The starting design is a helical minibinder of 79 residues, and the model cannot say with confidence how it sits on its target, the UPF0102 protein H0X31_10175 from Cyanobacteriota. Every structure and every effect on binding described here is computed, not measured.

Target sequence: MANPHPSHYPDIGVLGEDLVTQWLQSNGWIILHRRWRCRWGEIDIIAQHNSPTPTLAFVEVKTRSRGNWDAGGRNAITPKKQGKLWRTAEVFLAKYPYKANYPCQFDVALVNVEAKKSPVIITEDAPVNSSPRYKLNLQDYIVSAFDQT

Starting binder: LLRPDMSPEQRRRVRRYARAAERVLERQIEALRNGGGEEATTRAFDALERLLSQTDDPAVGELLFRATLLSWSIYSAFQ

Co-folded model of the target and the binder:
């Protein structure tokens, strides 16, 4: 039935964002915000890389089962959705004006998800495994997936 | 944001919302001059959102989006 409290049931979208967050951090990015929202839209991840100079990435995370991707994943972000992302980024930069001069890019992260078969039995040992019920992998990370300059 | 291909009715609607947005920003500026903090800007955002909820007109939506950007720029100028 309907979940009366959705925050108690993490979905694969949340797991995909977690994976991309960890990947970005391992690649030297500082995560500024997750699910940054304003009245005109939402950005999944906002990250900054400072070496050698600051760059901002506005990242959309797409999480799907294998075989559901279109040609490279870019076609899943319509011109209307791209416009909303751009507008939301403009509000962010207006709110944080000292970042407004940093180069910005809109990236797309494509995450595949598979349900695990019989996972290792957890009940045998104390915290033997906190493995997710899903295997997720970052299939592709598309730098500057669209341009709205 | 008036375009030459707009009908007279569309132009009047855009002008009406432009004046309303201007009044919101003027109140924000006055509050900031009187020592208001981020709350004055939050109130301005809420007022602009209420205006946006009144219509689906894309020209008004664009006008109000730009007013939102200006509201944060105004706040930043007082910092």
């Amino acid at each position: 039935m309907a979940n009366p409290h959705p925050s108690h049931y993490p979905d694969i979208g949340v797991l995909g964002e977690d994976l991309v967050t960890q990947w970005l951090q391992s690649n030297g990015w500082i995560i500024l915000h997750r699910r940054w929202r304003c009245r005109w839209g939402e950005i999944d991840i906002i990250a900054q890389h400072n070496s050698p100079t600051p760059t901002l990435a506005f990242v959309e995370v797409k999480t799907r089962s294998r075989g559901n991707w279109d040609a490279g994943g870019r076609n899943a972000i319509t011109p209307k959705k791209q416009g909303k992302l751009w507008r939301t980024a403009e509000v962010f930069l207006a709110k944080y004006p000292y970042k407004a001069n940093y180069p910005c890019q809109f990236d797309v992260a494509l995450v595949n998800v598979e349900a695990k078969k019989s996972p290792v039995i957890i009940t045998e040992d104390a915290p033997v495994n906190s493995s997710p019920r899903y295997k997720l992998n970052l299939q592709d990370y598309i730098v500057s997936a669209f341009d709205q300059t | 944001l008036l375009r030459p291909d707009m009908s007279p009715e569309q132009r009047r609607r855009v002008r009406r919302y432009a004046r309303a947005a201007e009044r919101v920003l003027e109140r924000q500026i006055e509050a900031l001059r009187n020592g208001g903090g981020e709350e004055a800007t939050t109130r301005a955002f809420d007022a602009l959102e209420r205006l946006l909820s009144q219509t689906d007109d894309p020209a008004v939506g664009e006008l109000l989006f730009r007013a939102t950007l200006l509201s944060w720029s105004i706040y930043s100028a007082f910092q």

Each design is compared with the parent sequence, meaning the best one so far. Mutations are always in the binder, and they carry forward only when a design becomes the new parent.

## Design 1: p.Gly61Ile

Gly61 lies in helix 3, with no contacts that can be reliably assigned. What happens when it becomes a branched, hydrophobic isoleucine?

Prediction: The design is a poorer predicted binder. Its placement remains uncertain, so contacts cannot explain the decline.

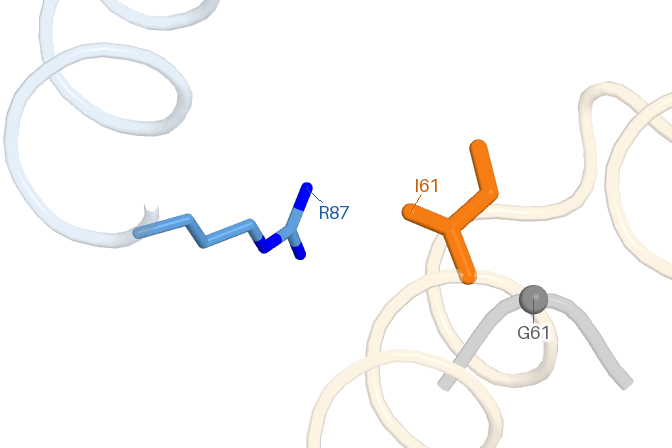
The p.Gly61Ile site with target Arg87, showing the old residue in gray, the new in orange and the target in blue. In every panel, a dashed line is a polar contact in that particular model; some don't hold up in repeat predictions, and the text doesn't count them.

## Design 2: p.Trp72Gly

Trp72, also in helix 3, likewise has no dependable contacts. What does removing its large side chain do?

Prediction: It is predicted to strengthen binding, and this design becomes the parent sequence. The binder now has a defined position, with Gly72 just grazing target Ala94. The bulky indole may have kept the helix from approaching.

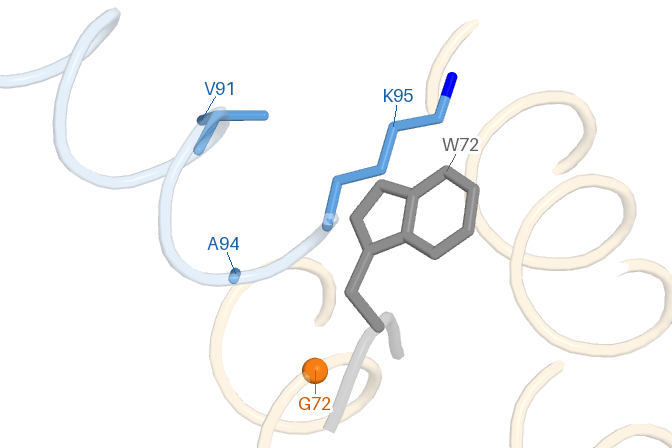
The p.Trp72Gly site with target Val91, Ala94 and Lys95.

## Design 3: p.Glu62Tyr

Glu62 in helix 3 forms a salt bridge with target Arg87. Can tyrosine take its place?

Prediction: The design is predicted to bind far more weakly. It has no reliable placement, probably because a neutral ring cannot replace the charge pairing with arginine.

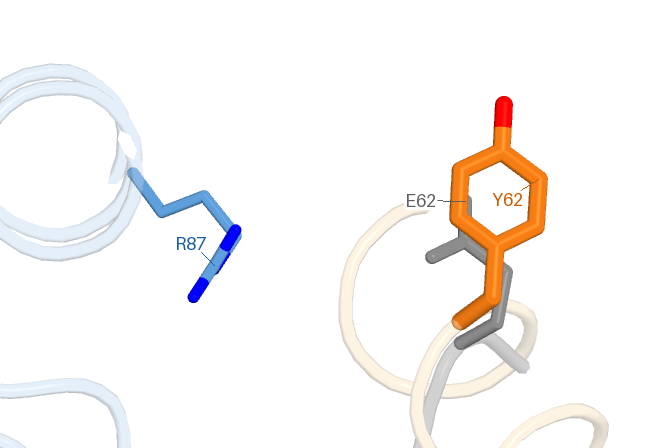
The p.Glu62Tyr site with target Arg87.

## Design 4: p.Leu52Tyr

Leu52 in helix 2 rests against target Arg39 and Trp40. How does an aromatic side chain fare here?

Prediction: Predicted binding is about the same, and the parent stays. Tyr52 lies against Arg39 but no longer Trp40, suggesting some latitude at this position.

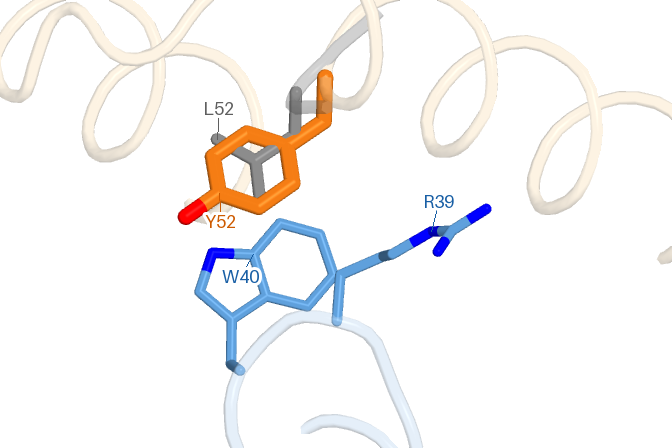
The p.Leu52Tyr site with target Arg39 and Trp40.

## Design 5: p.Gly72Pro

Gly72 in helix 3 makes only glancing contact with target Ala94. What if it becomes proline?

Prediction: This is a much poorer predicted binder, with no settled position on the target. Proline lacks the backbone hydrogen that helical hydrogen bonding needs, so it may distort helix 3.

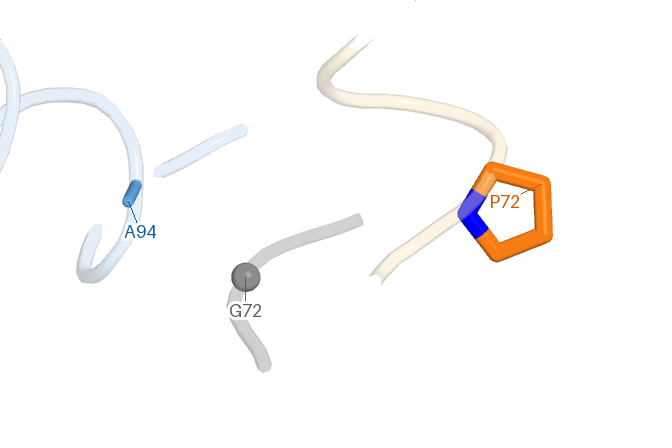
The p.Gly72Pro variant laid onto the parent's pose, with target Ala94.

## Design 6: p.Phe45Asp/p.Gly61Met

Phe45 in helix 2 covers target Val91, Ala94 and Lys95, while Gly61 in helix 3 brushes target Trp40. What do aspartate and methionine do together?

Prediction: The pair is predicted to weaken binding. Asp45 only skims Lys95, and Met61 hardly reaches Trp40. Elsewhere, binder Thr68 gains a hydrogen bond to Trp40, binder Leu69 meets Val91, and binder Tyr75 loses target Pro97. Losing the phenyl ring is a plausible cause, though neither mutation is tested alone.

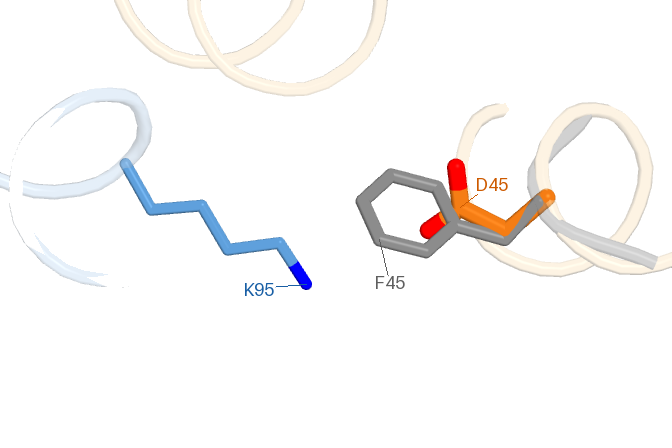
The p.Phe45Asp site with target Lys95, the parent laid onto the new pose.

## Design 7: p.Phe45Leu

Can leucine, smaller but still hydrophobic, stand in for Phe45 against target Val91, Ala94 and Lys95?

Prediction: The design is predicted to bind more weakly, and its placement becomes uncertain. This patch seems to need the breadth of a ring as well as a nonpolar partner.

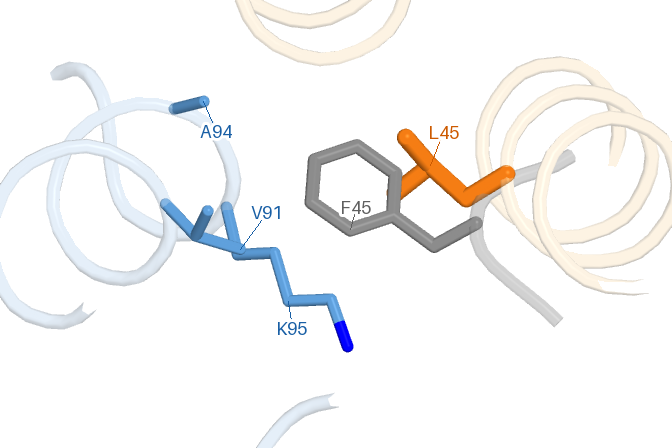
The p.Phe45Leu site with target Val91, Ala94 and Lys95.

## Design 8: p.Leu69Ala

Leu69 in helix 3 leans on target Glu90. What follows from trimming it to alanine?

Prediction: The mutation is predicted to weaken binding greatly, leaving no dependable pose. A lone methyl group probably cannot fill the space beside the nonpolar part of the glutamate.

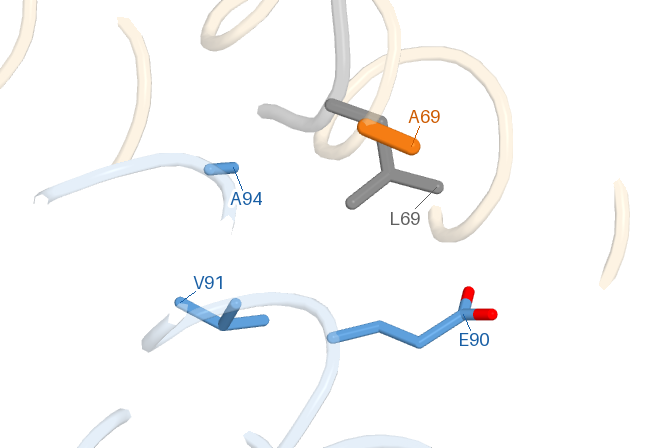
The p.Leu69Ala site with target Glu90, Val91 and Ala94.

## Design 9: p.Phe65Tyr

Phe65 in helix 3 nestles among target Trp40, Arg87, Glu90 and Val91. What does adding a hydroxyl do?

Prediction: The result is a poorer predicted binder. Tyr65 stays against Trp40, Arg87 and Val91 and forms a hydrogen bond to Glu90. That bond may not repay the cost of taking water away from both polar groups.

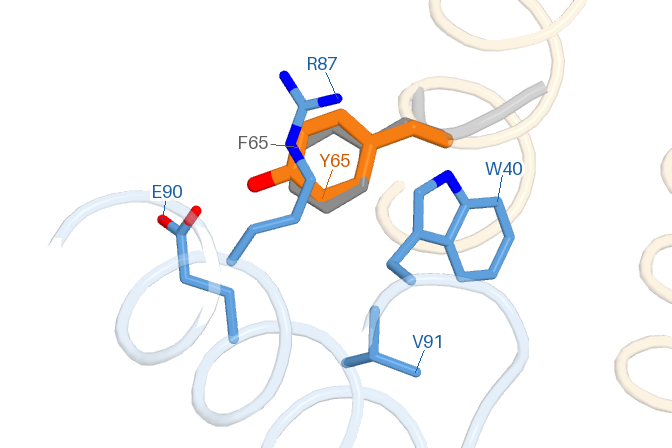
The p.Phe65Tyr site with target Trp40, Arg87, Glu90 and Val91.

## Design 10: p.Phe45Arg

How does a long, positively charged arginine do where Phe45 meets target Val91, Ala94 and Lys95?

Prediction: The design is predicted to bind much more weakly and cannot be placed with confidence. Its charge likely suits neither the nonpolar patch nor the neighboring lysine.

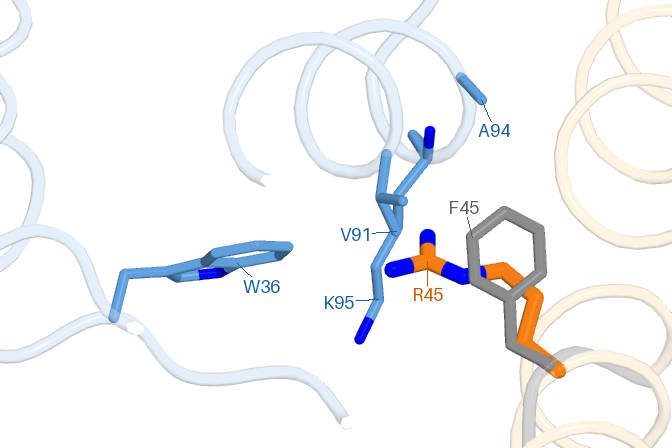
The p.Phe45Arg variant laid onto the parent's pose, with target Trp36, Val91, Ala94 and Lys95.

## Design 11: p.Glu49Met

Glu49 in helix 2 lies against target Arg39. What comes of trading its charge for methionine?

Prediction: This design is predicted to bind far more tightly and becomes the parent sequence. Met49 settles against target Trp40, where a flexible, nonpolar side chain probably suits the indole. The wider interface shifts too: binder Glu38 and Thr41 reach target Tyr98 and Pro97, respectively, and binder Leu52 gains a backbone hydrogen bond to Arg39. Binder Thr68 loses its packing with Trp40.

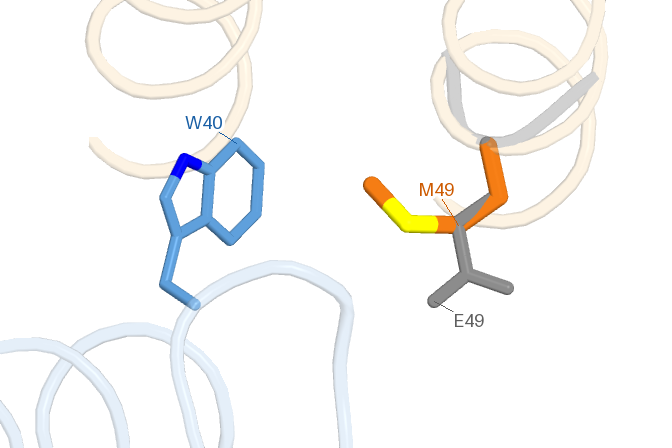
The p.Glu49Met site with target Trp40, the previous parent laid onto the new pose.

## Design 12: p.Gly61Ile

In the current parent, Gly61 of helix 3 lightly contacts target Trp40. What does isoleucine do in this setting?

Prediction: Predicted binding is essentially unchanged, so glycine stays. Ile61 meets target Arg39 and Trp40, and binder Asp56 gains a salt bridge with Arg39, yet these contacts bring no clear benefit. The same mutation was unfavorable in design 1, so its effect appears to depend on the surrounding sequence.

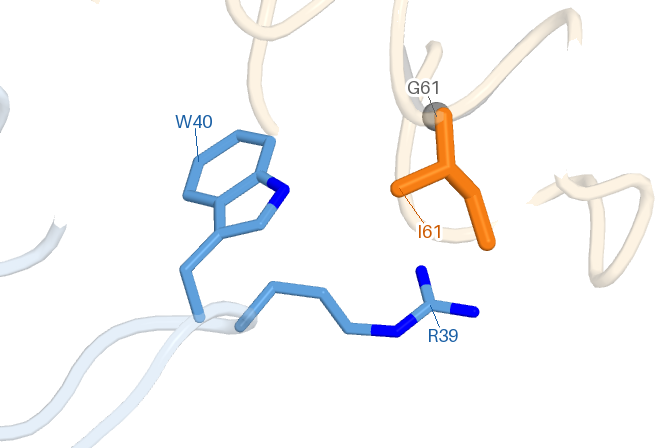
The p.Gly61Ile site with target Arg39 and Trp40.

## Design 13: p.Ser53Gln/p.Phe65Trp

Ser53 in helix 2 grazes target Arg39, and Phe65 in helix 3 now sits against target Trp40, Arg87 and Val91. What if both grow larger?

Prediction: Together they are predicted to weaken binding sharply, and the pose becomes unreliable. Tryptophan may be too large for the site, although glutamine could contribute.

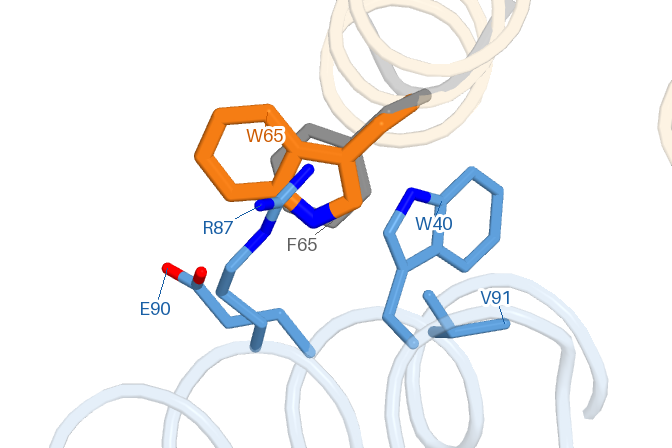
The p.Phe65Trp site with target Trp40, Arg87, Glu90 and Val91.

## Design 14: p.Gly72Met

Gly72 in helix 3 now skims target Ala94 and Pro97. How does methionine's longer reach play out?

Prediction: This is a far poorer predicted binder, even though Met72 contacts target Leu93, Ala94 and Ala100. As with the original tryptophan, bulk here may keep the helix from seating well.

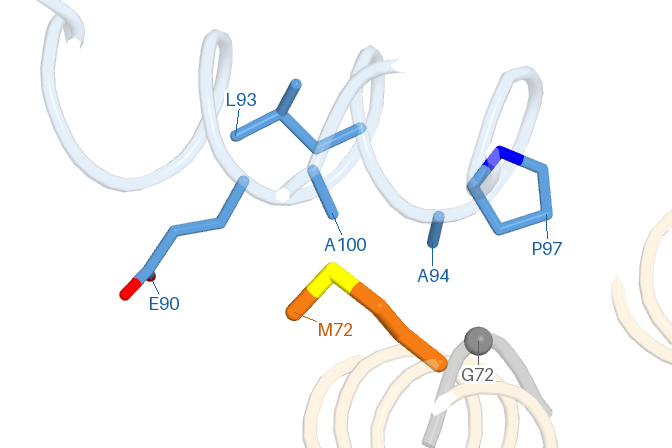
The p.Gly72Met site with target Glu90, Leu93, Ala94, Pro97 and Ala100.

## Design 15: p.Phe65Met

Can methionine replace the ring of Phe65 among target Trp40, Arg87 and Val91?

Prediction: The design is predicted to bind far more weakly, with no clear placement. A flexible chain probably cannot reproduce the ring's flat, rigid surface.

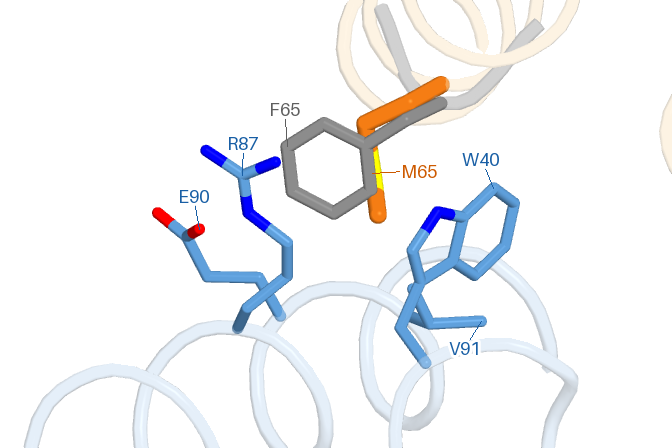
The p.Phe65Met site with target Trp40, Arg87, Glu90 and Val91.

## Design 16: p.Glu38Trp/p.Thr55Trp

Glu38 in helix 2 rests on target Tyr98, while Thr55, in a loop, makes a backbone hydrogen bond to target Arg39. What happens with tryptophan at both?

Prediction: The pair makes a much poorer predicted binder. Trp38 still meets Tyr98, but Trp55 only brushes Arg39, which now forms a salt bridge with binder Asp56. The lost hydrogen bond may matter, but the two mutations cannot be separated.

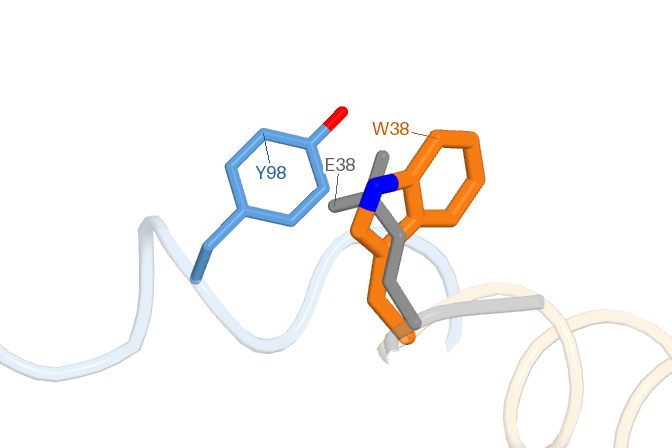
The p.Glu38Trp site with target Tyr98.

## Design 17: p.Leu64Ile/p.Phe65Val

In helix 3, Leu64 just reaches target Trp40, while Phe65 presses against target Trp40, Arg87 and Val91. How do isoleucine and valine compare?

Prediction: They are predicted to weaken binding greatly, and the placement becomes uncertain. Valine likely leaves much of the ring's space empty. Both new residues also branch close to the backbone, which helices tend to disfavor, so either may contribute.

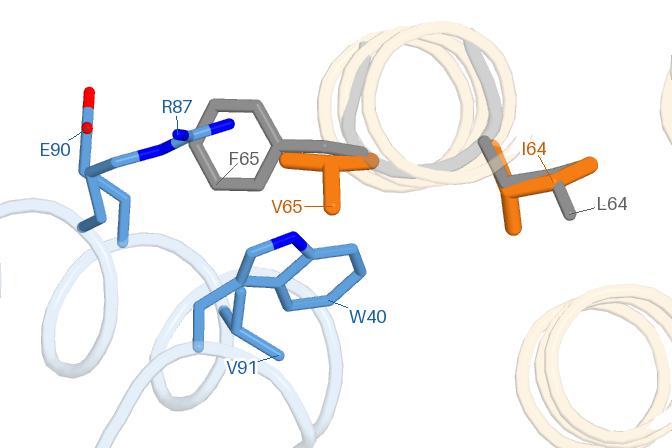
The p.Leu64Ile/p.Phe65Val variant laid onto the parent's pose, with target Trp40, Arg87, Glu90 and Val91.

## Design 18: p.Glu38Asp

Glu38 in helix 2 contacts target Tyr98. What if it keeps its charge but is shortened by one carbon?

Prediction: The design is predicted to bind much more weakly and has no trustworthy pose. Aspartate's shorter reach and lower helix preference may play a part, but the contacts hardly explain so large an effect.

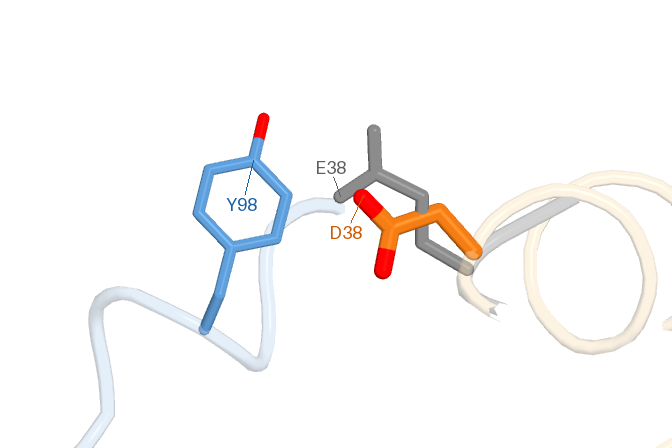
The p.Glu38Asp variant laid onto the parent's pose, with target Tyr98.

## Design 19: p.Thr41His/p.Thr68Leu

Thr41 in helix 2 sits against target Pro97, and Thr68 in helix 3 grazes target Val91 and Ala94. What do histidine and leucine change?

Prediction: This is a better predicted binder, and both mutations are kept. His41 retains Pro97 and adds a hydrogen bond to the backbone of Ala94. Leu68 lies against target Trp40, while binder Met49 loses that contact. The gain could come from the polar bond, the new hydrophobic contact or both.

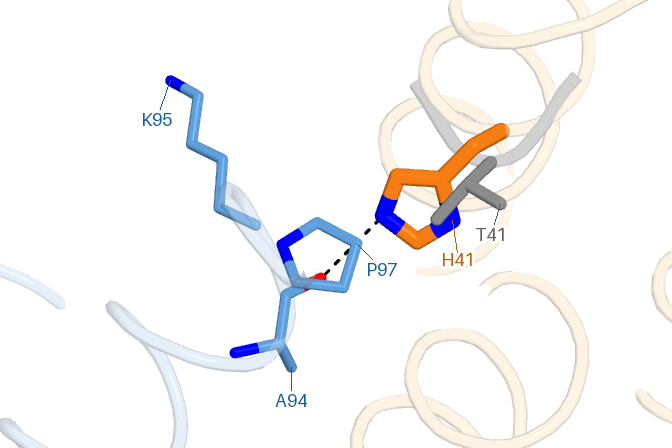
The p.Thr41His site with target Ala94, Lys95 and Pro97.

## What this target wants

The best design overall is design 19, which carries p.Thr41His/p.Glu49Met/p.Thr68Leu/p.Trp72Gly. It is predicted to bind far more tightly than the start, with a confidently modelled interface.

Final binder: LLRPDMSPEQRRRVRRYARAAERVLERQIEALRNGGGEEAHTRAFDALMRLLSQTDDPAVGELLFRALLLSGSIYSAFQ

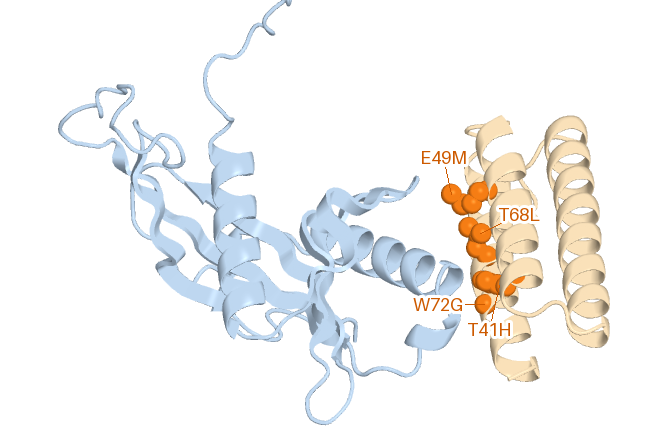
The final complex, with the target in pale blue, the binder in pale orange and side chains that differ from the start as orange spheres.

The predictions favor a binder whose helices 2 and 3 cover the target's helical surface from Arg87 to Tyr98 and its loop residues Arg39 and Trp40. Two binder phenylalanines appear central: Phe45 against target Val91, Ala94 and Lys95, and Phe65 among target Trp40, Arg87, Glu90 and Val91. Every design that replaces either is a poorer predicted binder.

Around them, the predictions favor binder Glu62 paired with target Arg87, binder Leu69 against target Glu90, and methionine over glutamate at position 49. Binder His41 and Leu68 are favored as a pair. Binder Leu52 and Thr55 hold target Arg39 through backbone hydrogen bonds, and binder Tyr75 rests on target Pro97.

Position 72 does best as glycine among the residues tried. The predictions argue against bulk or proline there, against charge at 45, and against shortening binder Glu38 or Leu69. Positions 52 and 61 seem more forgiving, but added contacts alone are no guarantee of tighter predicted binding.